Substitutions in a nanobody designed against a sigma-70 region 4 protein

The target is an RNA polymerase sigma-70 region 4 domain-containing protein from an unclassified Synechococcus, and the sequence used may be just one domain of it. All structures and binding outcomes here are computational estimates, and none has been measured.

Target sequence: MASLGEPAHACAEDEQLDWLKSVLHQLEGMTGMVLQAHLIEGQSLKDLAQAMNCSRSSLRRHLHEGLSTLREWARRDGLIHVQTR

Starting nanobody: QVQLAETGGGLVQPGGARTLSCAASESIFDFLGIGWYRQAPGKPRELVAEINIVDITIYGDSLKGRFTISRDNAANTVNLQMNNLAPEDTALYYCNAVRYRGGRRQDYWGQGTQVTVSS

Folding the sequences together gives this model.
Amino acid sequence: MASLGEPAHACAEDEQLDWLKSVLHQLEGMTGMVLQAHLIEGQSLKDLAQAMNCSRSSLRRHLHEGLSTLREWARRDGLIHVQTR
Amino acid sequence: QVQLAETGGGLVQPGGARTLSCAASESIFDFLGIGWYRQAPGKPRELVAEINIVDITIYGDSLKGRFTISRDNAANTVNLQMNNLAPEDTALYYCNAVRYRGGRRQDYWGQGTQVTVSS
């Protein structure tokens, strides 16, 4: 049984979450709403599909489109590949 | 119930390489971050590497670029490539996944896979 002394998340991780929250408000329309509800508010895609009367595959498409946009923005902001060598 | 399964552990010679794989029972896109922690006997669990949903990575301070984390979307896995292994890398390696549900952070852990670097 391993110790449960889980380390705190690194400062870069906290910065990533703050960045994510700030840029999600800049995504327009349903794509922004889906990412906010799923990733930040923690609604499952199943529950969200029911609440919005749409298919899970439609929500998954919005999720993937939004993530692609966010990855592009993270690259432009210099956040991708935060690693030591 | 989310399940994480680690594979790839075992005995390796000093200077050797090994790839660990973490398979998730749900889509890896349900998680904000998936990563690897390790724990040697008598030591606290420490961060090895984490990759988040937009491909930003974080590595533990002592790894000096020897380890690389990546996401394999087709296989629904997160992999840890470990190079130039030393006896100090001997540990039980755990996969961890983090997401929000109902506004609350949830952490999930695998049972771990042992990596042993024999001198």

Residues are numbered sequentially along each chain, not by an antibody scheme. In the starting model, the binder's CDR1 rests Phe29 on target His64 and Leu67 and Leu32 on target Leu39, while its Asp30 hydrogen-bonds to target His38. In CDR2, Ile53, Val54 and Ile56 cover a stretch of the target that includes Gln16, Leu39, Leu67, Leu70, Arg71 and Leu79. Binder Asn52 hydrogen-bonds to target Gln16, and binder Asp55 forms a salt bridge with target Arg71. CDR3 makes backbone hydrogen bonds to target Glu41 and Gly42, and its Arg105 reaches target His9. Like charges meet where binder Glu50 approaches target Glu13 and where the two chains' Arg71 residues approach each other. This is the first working design, the one against which a trial is compared until a variant outranks it.

Trial 1, p.Tyr59Ala in CDR2, ranks about level with the working design. The tyrosine only grazes target Gln83, and alanine keeps no steady contact. The pose shifts, but the ring appears to contribute little, and the working design is unchanged.

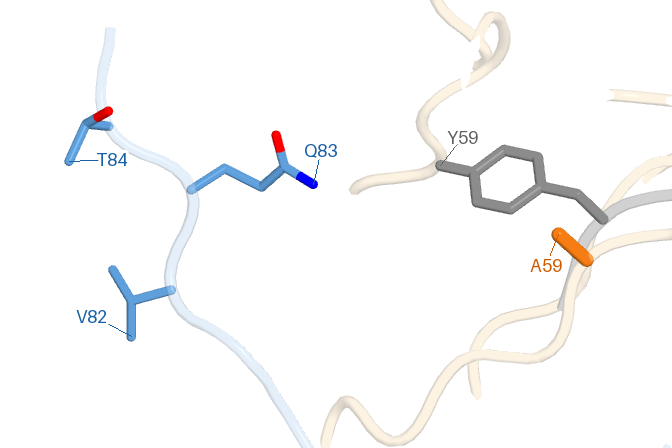
The p.Tyr59Ala site beside target Val82, Gln83 and Thr84, with the old side chain in gray, the new one in orange and target residues in blue. These views use one predicted model apiece and draw its polar contacts as dashes; a bond that most other predictions lack is treated as absent in the text.

Trial 2, p.Val54Gly in CDR2, is predicted to be very harmful. Valine sits against the helical target residues Leu70 and Arg71, whereas the glycine variant cannot be placed on the target with confidence. Glycine removes the nonpolar side chain and makes the backbone more flexible, and either could undermine this part of the interface. Val54 stays.

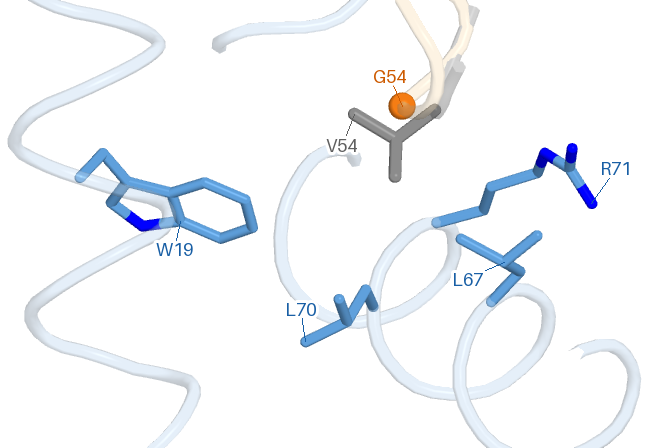
The p.Val54Gly variant laid onto the earlier pose, near target Trp19, Leu67, Leu70 and Arg71.

In trial 3, p.Leu32Val in CDR1, predicted affinity is essentially unchanged. Valine keeps the leucine's contact with target Leu39 and also meets target Leu17, while binder Ile56 picks up target Trp19. A shorter aliphatic side chain seems to suit these leucines about equally well, and Leu32 is retained.

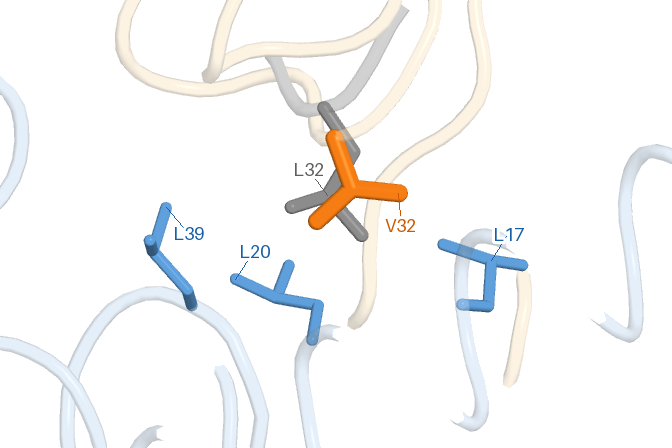
Position 32 in p.Leu32Val, with target Leu17, Leu20 and Leu39.

Trial 4 is p.Val98Thr in CDR3, and it is predicted to be harmless. Neither residue holds a steady contact with the target, so exchanging a methyl group for a hydroxyl has little to act on in this pose. It is not carried forward.

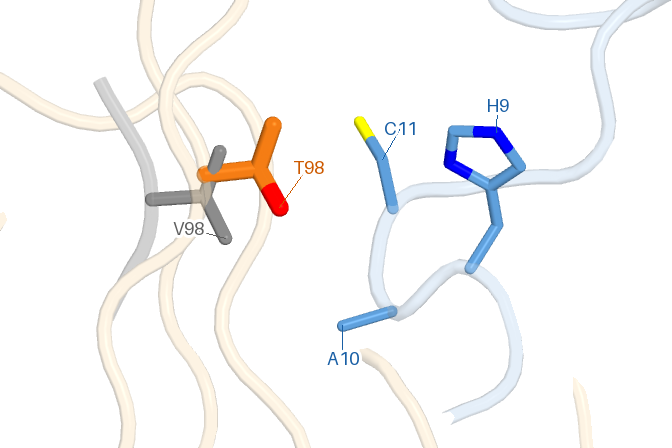
The p.Val98Thr site and target His9, Ala10 and Cys11.

With p.Asn52Ser in CDR2, trial 5 ranks much the same as the working design. The asparagine's hydrogen bond to target Gln16 gives way to simple packing of serine against that residue. The bond therefore looks dispensable, at least when the replacement is small and polar. Asn52 remains.

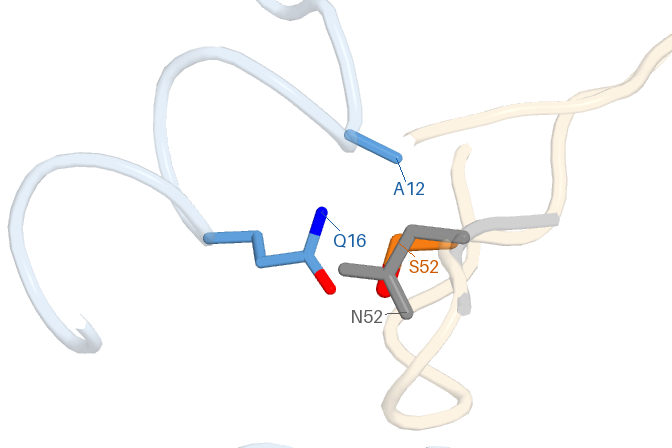
The p.Asn52Ser substitution next to target Ala12 and Gln16.

Trial 6, p.Asp107Asn in CDR3, leaves predicted affinity about where it is. Aspartate has no lasting target contact, and asparagine merely brushes target His9. The contact between binder Ile56 and target Trp19 appears again. Removing this peripheral charge brings no evident benefit, so the aspartate stays.

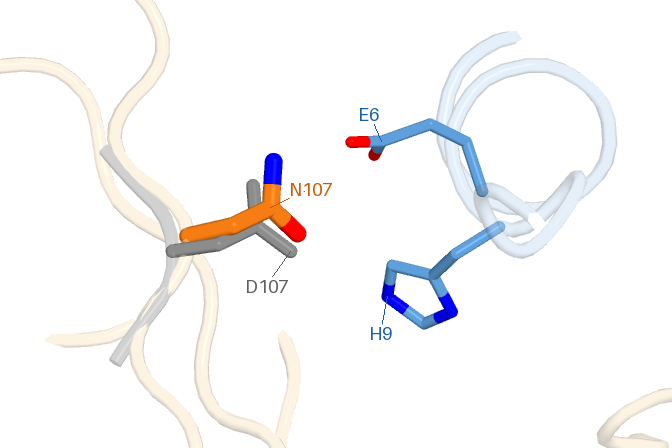
Position 107 in p.Asp107Asn, shown with target Glu6 and His9.

In trial 7, p.Leu32Phe in CDR1, predicted affinity decreases sharply. Leucine lies against target Leu39, but with phenylalanine the complex has no reliable pose. Since valine is tolerated here, the likely problem is the size and rigidity of the ring, which may not fit among the target's leucines. The substitution is dropped.

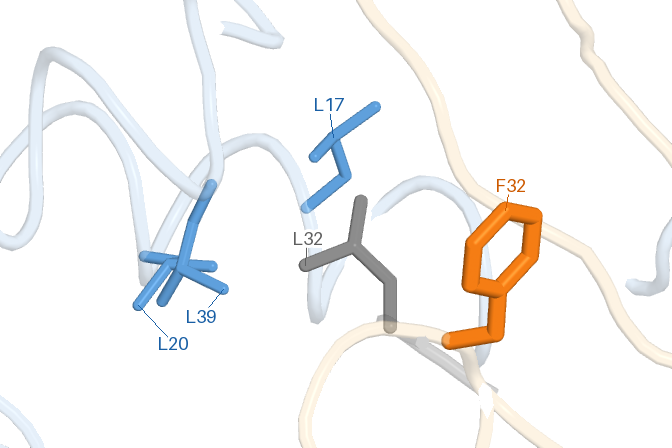
The p.Leu32Phe variant overlaid on the earlier pose, with target Leu17, Leu20 and Leu39.

Trial 8, p.Asp30Glu in CDR1, is predicted to be neutral. The longer acid gives up the hydrogen bond to target His38 and only skims that residue. Elsewhere, binder Ile56 gains target Trp19 and binder Arg101 leaves target Ser44. The hydrogen bond does not seem essential, but with nothing gained overall, Asp30 is kept.

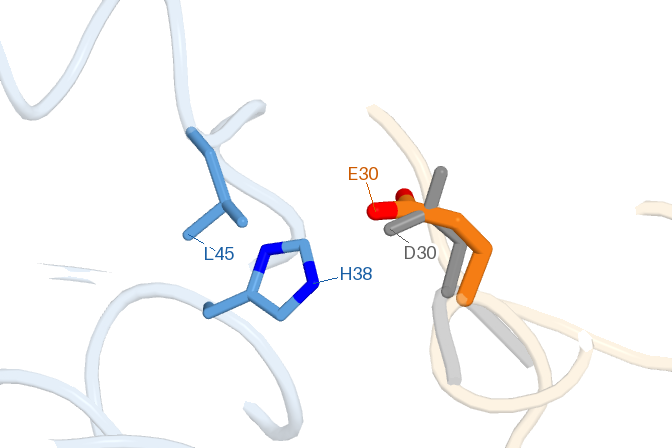
The p.Asp30Glu site with target His38 and Leu45.

Trial 9, p.Asn52Ile in CDR2, ranks far worse. The hydrogen bond to target Gln16 goes, and no dependable pose emerges. Serine also loses that bond without penalty, so the likelier cause is a bulkier, branched, nonpolar side chain in a spot that accepts small polar ones. The working design keeps Asn52.

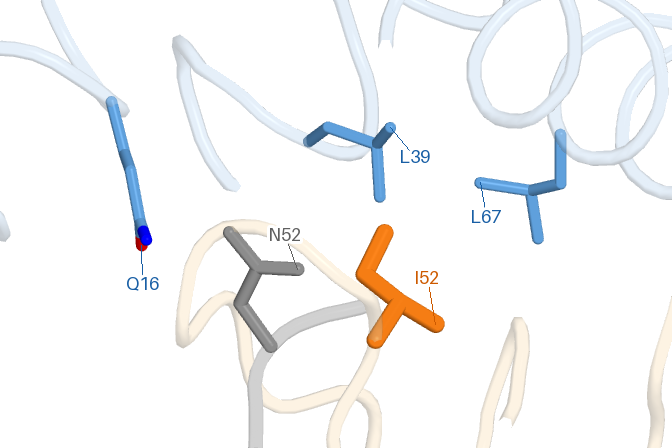
Position 52 in p.Asn52Ile, with target Gln16, Leu39 and Leu67.

For trial 10, p.Tyr59Ile in CDR2, the ranking hardly moves. Like alanine, isoleucine loses the faint touch on target Gln83. Binder Ile56 gains target Trp19, while the links from binder Asp30 to target His38 and from binder Arg101 to target Ser44 lapse. Position 59 appears indifferent to these replacements, and tyrosine remains.

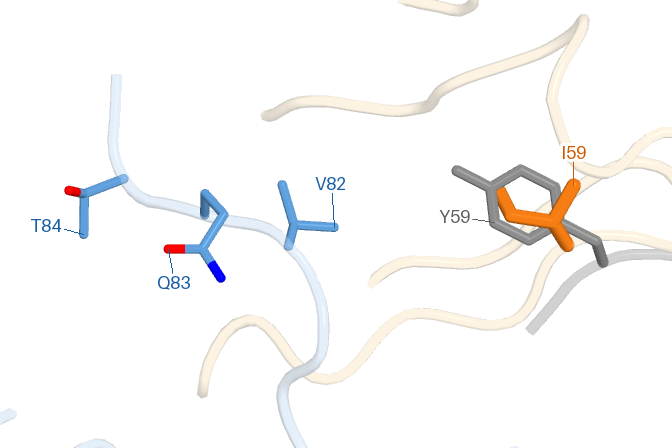
The p.Tyr59Ile substitution near target Val82, Gln83 and Thr84.

Trial 11, p.Tyr100Ile in CDR3, is predicted to be harmless. Tyrosine lightly touches target Leu17, Leu39, Ile40 and Gly42, whereas isoleucine settles more firmly on Ile40 and Gly42. Binder Ile56 again meets target Trp19. A broad, light contact and a narrower, closer one seem roughly equivalent, and Tyr100 stays.

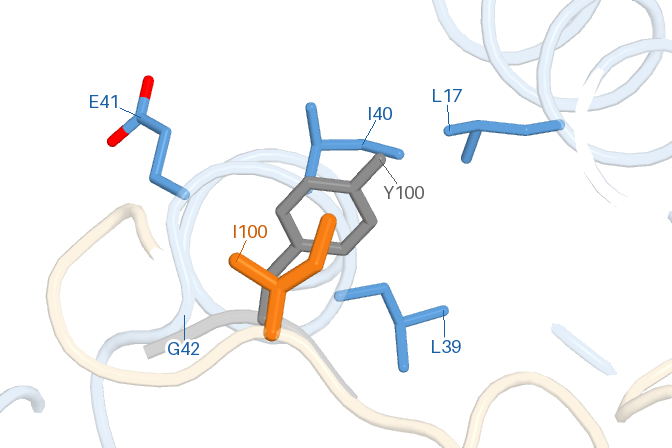
The p.Tyr100Ile site with target Leu17, Leu39, Ile40, Glu41 and Gly42.

Predicted affinity holds steady in trial 12, p.Thr57Leu in CDR2. Threonine grazes target Val82, and leucine extends that slight contact to target His81 and Gln83. Binder Asp61 reaches target Arg85 and binder Gly102 forms a backbone hydrogen bond with target Glu41, while binder Arg101 loses target Ser44. Extra nonpolar surface near the target's C-terminal end seems to offer little, and it is not adopted.

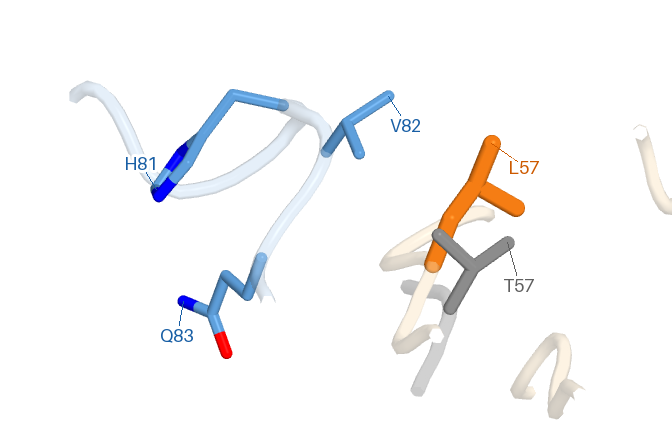
Position 57 in p.Thr57Leu, beside target His81, Val82 and Gln83.

Trial 13, p.Gly33Ile in CDR1, ranks better. Glycine has no steady contact, while isoleucine lies against Glu13, Gln16 and Leu17 on a target helix. The pose shifts: binder Leu32 now also reaches target Leu17 and Leu20, binder Tyr37 hydrogen-bonds to target Glu13, and binder Ile56 leaves target Gln16. The new side chain plausibly fills an empty space, covering the leucine and the carbon portions of its polar neighbors. This variant becomes the working design.

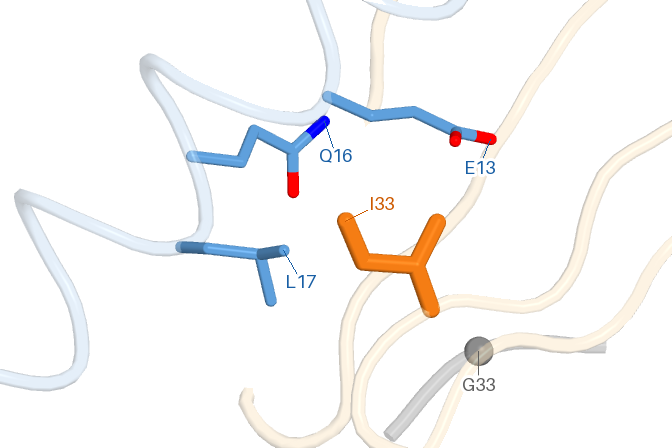
The p.Gly33Ile substitution with target Glu13, Gln16 and Leu17.

Trial 14, p.Asn52Arg in CDR2, is predicted to be strongly harmful. Arginine still contacts target Gln16 but lacks the asparagine's hydrogen bond, and the pose moves. Binder Leu32 and Ile33 both lose target Leu17, and binder Tyr37 loses target Glu13. New contacts from binder Phe29, Asp55 and Tyr100, to target His38, Arg71 and Leu17 respectively, do not make up for this. Together with the serine and isoleucine results, this suggests that position 52 has little spare room. Asn52 is retained.

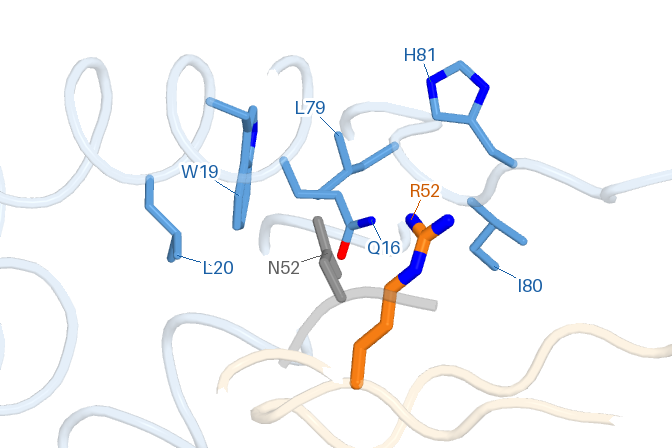
The p.Asn52Arg site with target Gln16, Trp19, Leu20, Leu79, Ile80 and His81.

Trial 15, p.Arg101Ser in CDR3, ranks on a par with the working design. Arginine has only glancing contact with target His38, Glu41 and Gly42, and serine just with Gly42. The arginine makes no salt bridge despite the nearby glutamate, which may be why its charge is not missed. The working design is unaltered.

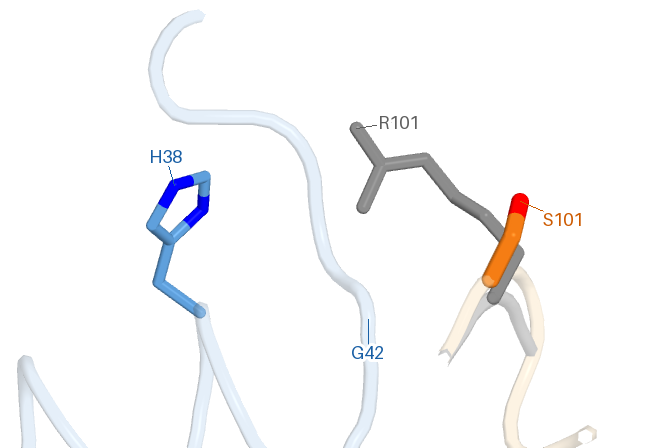
Position 101 in p.Arg101Ser, with target His38 and Gly42.

In trial 16, p.Gly102Glu in CDR3, predicted affinity shows no real change. Glycine brushes target Glu41 and Gly42, and glutamate makes a backbone-to-backbone hydrogen bond with Gly42. Binder Tyr37 switches its hydrogen bond from target Glu13 to His9. The acidic side chain itself finds no partner, and Gly102 is kept.

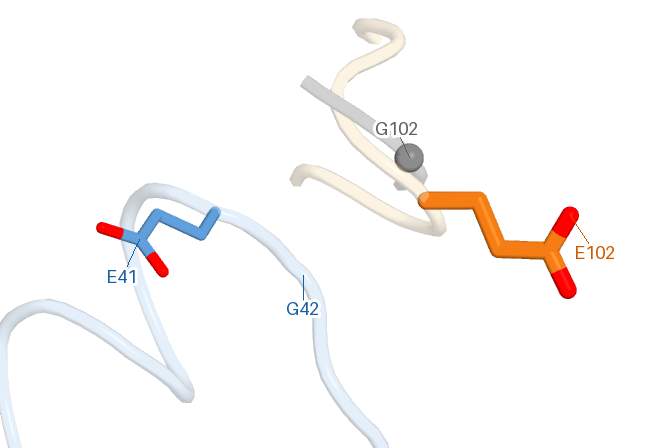
The p.Gly102Glu substitution beside target Glu41 and Gly42.

Trial 17, p.Arg105Gly in CDR3, ranks worse. In the working design this arginine forms salt bridges with target Glu13 and Asp14, and glycine holds no contact. Binder Leu32 also loses target Leu20 and binder Tyr37 loses target Glu13, although binder Glu50 is no longer close to that like charge. The arginine probably secures the acidic end of this helix and helps hold nearby packing in place, so it stays.

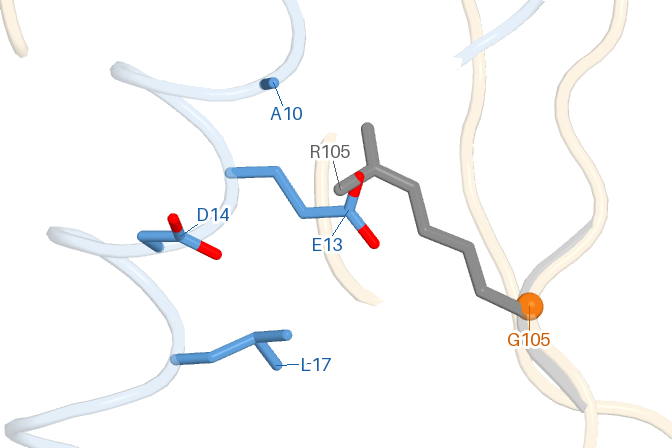
The p.Arg105Gly site with target Ala10, Glu13, Asp14 and Leu17.

With p.Val54Trp in CDR2, trial 18 brings a large decrease in predicted affinity. Valine now nestles among target Trp19, Leu20, Leu70 and Arg71, and the tryptophan variant yields no trustworthy pose. As glycine also fares badly, this looks like a pocket that needs filling but cannot take a large ring. Val54 is retained.

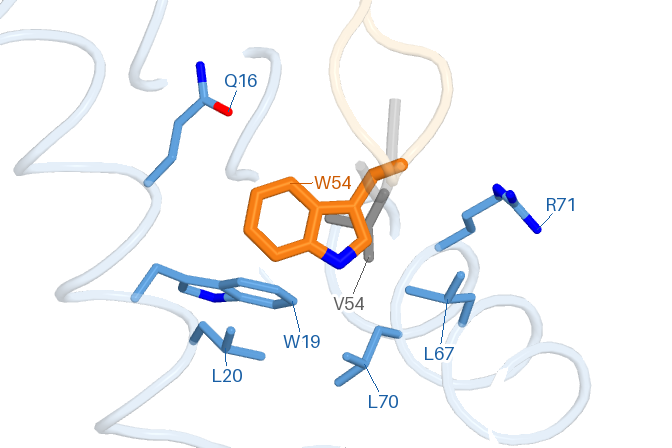
Position 54 in p.Val54Trp, with target Gln16, Trp19, Leu20, Leu67, Leu70 and Arg71.

Trial 19, p.Asn96Glu at the base of CDR3, is predicted to be helpful. Asparagine scarcely touches target Glu13, and glutamate puts a like charge near it, which would ordinarily be unfavorable. The local contact does not explain the result. Elsewhere, binder Asn52 gains target Leu20 and binder Val98 gains target Leu17, while binder Ile56 and Ile58 lose target Ala74 and Gln16 respectively. Better seating on the leucines is a possible reason, though an uncertain one. The substitution is carried forward.

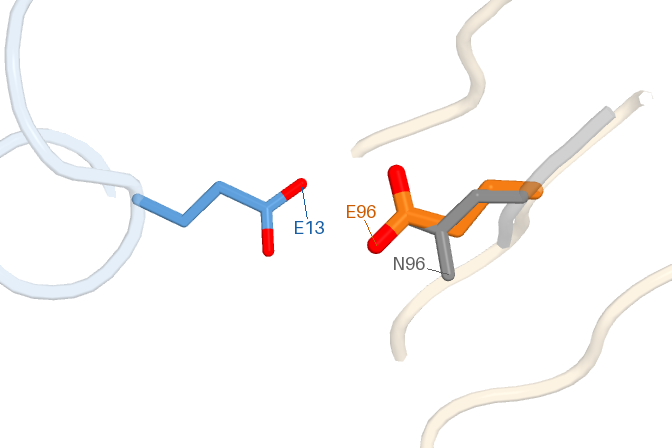
The p.Asn96Glu substitution and target Glu13.

The best design overall is p.Gly33Ile/p.Asn96Glu. It ranks far better than the start, and its interface is predicted with confidence.

Final nanobody: QVQLAETGGGLVQPGGARTLSCAASESIFDFLIIGWYRQAPGKPRELVAEINIVDITIYGDSLKGRFTISRDNAANTVNLQMNNLAPEDTALYYCEAVRYRGGRRQDYWGQGTQVTVSS

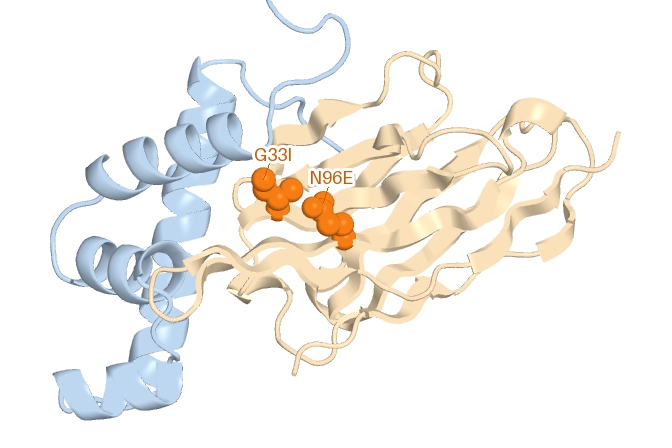
The whole final complex, with the target in pale blue, the binder in pale orange and the side chains that differ from the start as orange spheres.

For this target, the predictions favor close-fitting aliphatic side chains over its nonpolar helical surface. Binder position 33 does better with isoleucine than glycine, covering target Glu13, Gln16 and Leu17. Position 32, on target Leu17, Leu20 and Leu39, suits leucine, and valine is tolerated in the starting pose. Position 54 favors valine against target Trp19 and Leu70, and position 52 a small polar residue such as asparagine or serine. Binder Phe29 and Ile53 on target Leu67, Ile56 on target Trp19 and Leu79, and the salt bridge from Asp55 to target Arg71 complete this face, though none is varied here.

At the acidic patch of target Glu13 and Asp14, the predictions favor arginine at binder position 105. They also prefer glutamate to asparagine at 96, but that is no general case for placing acids beside acids. The changes tried at binder positions 30, 57, 59, 98, 100, 101, 102 and 107 make little difference. What the predictions advise against is a large ring at 32 or 54, a bulky residue at 52, and cutting Val54 or Arg105 back to glycine.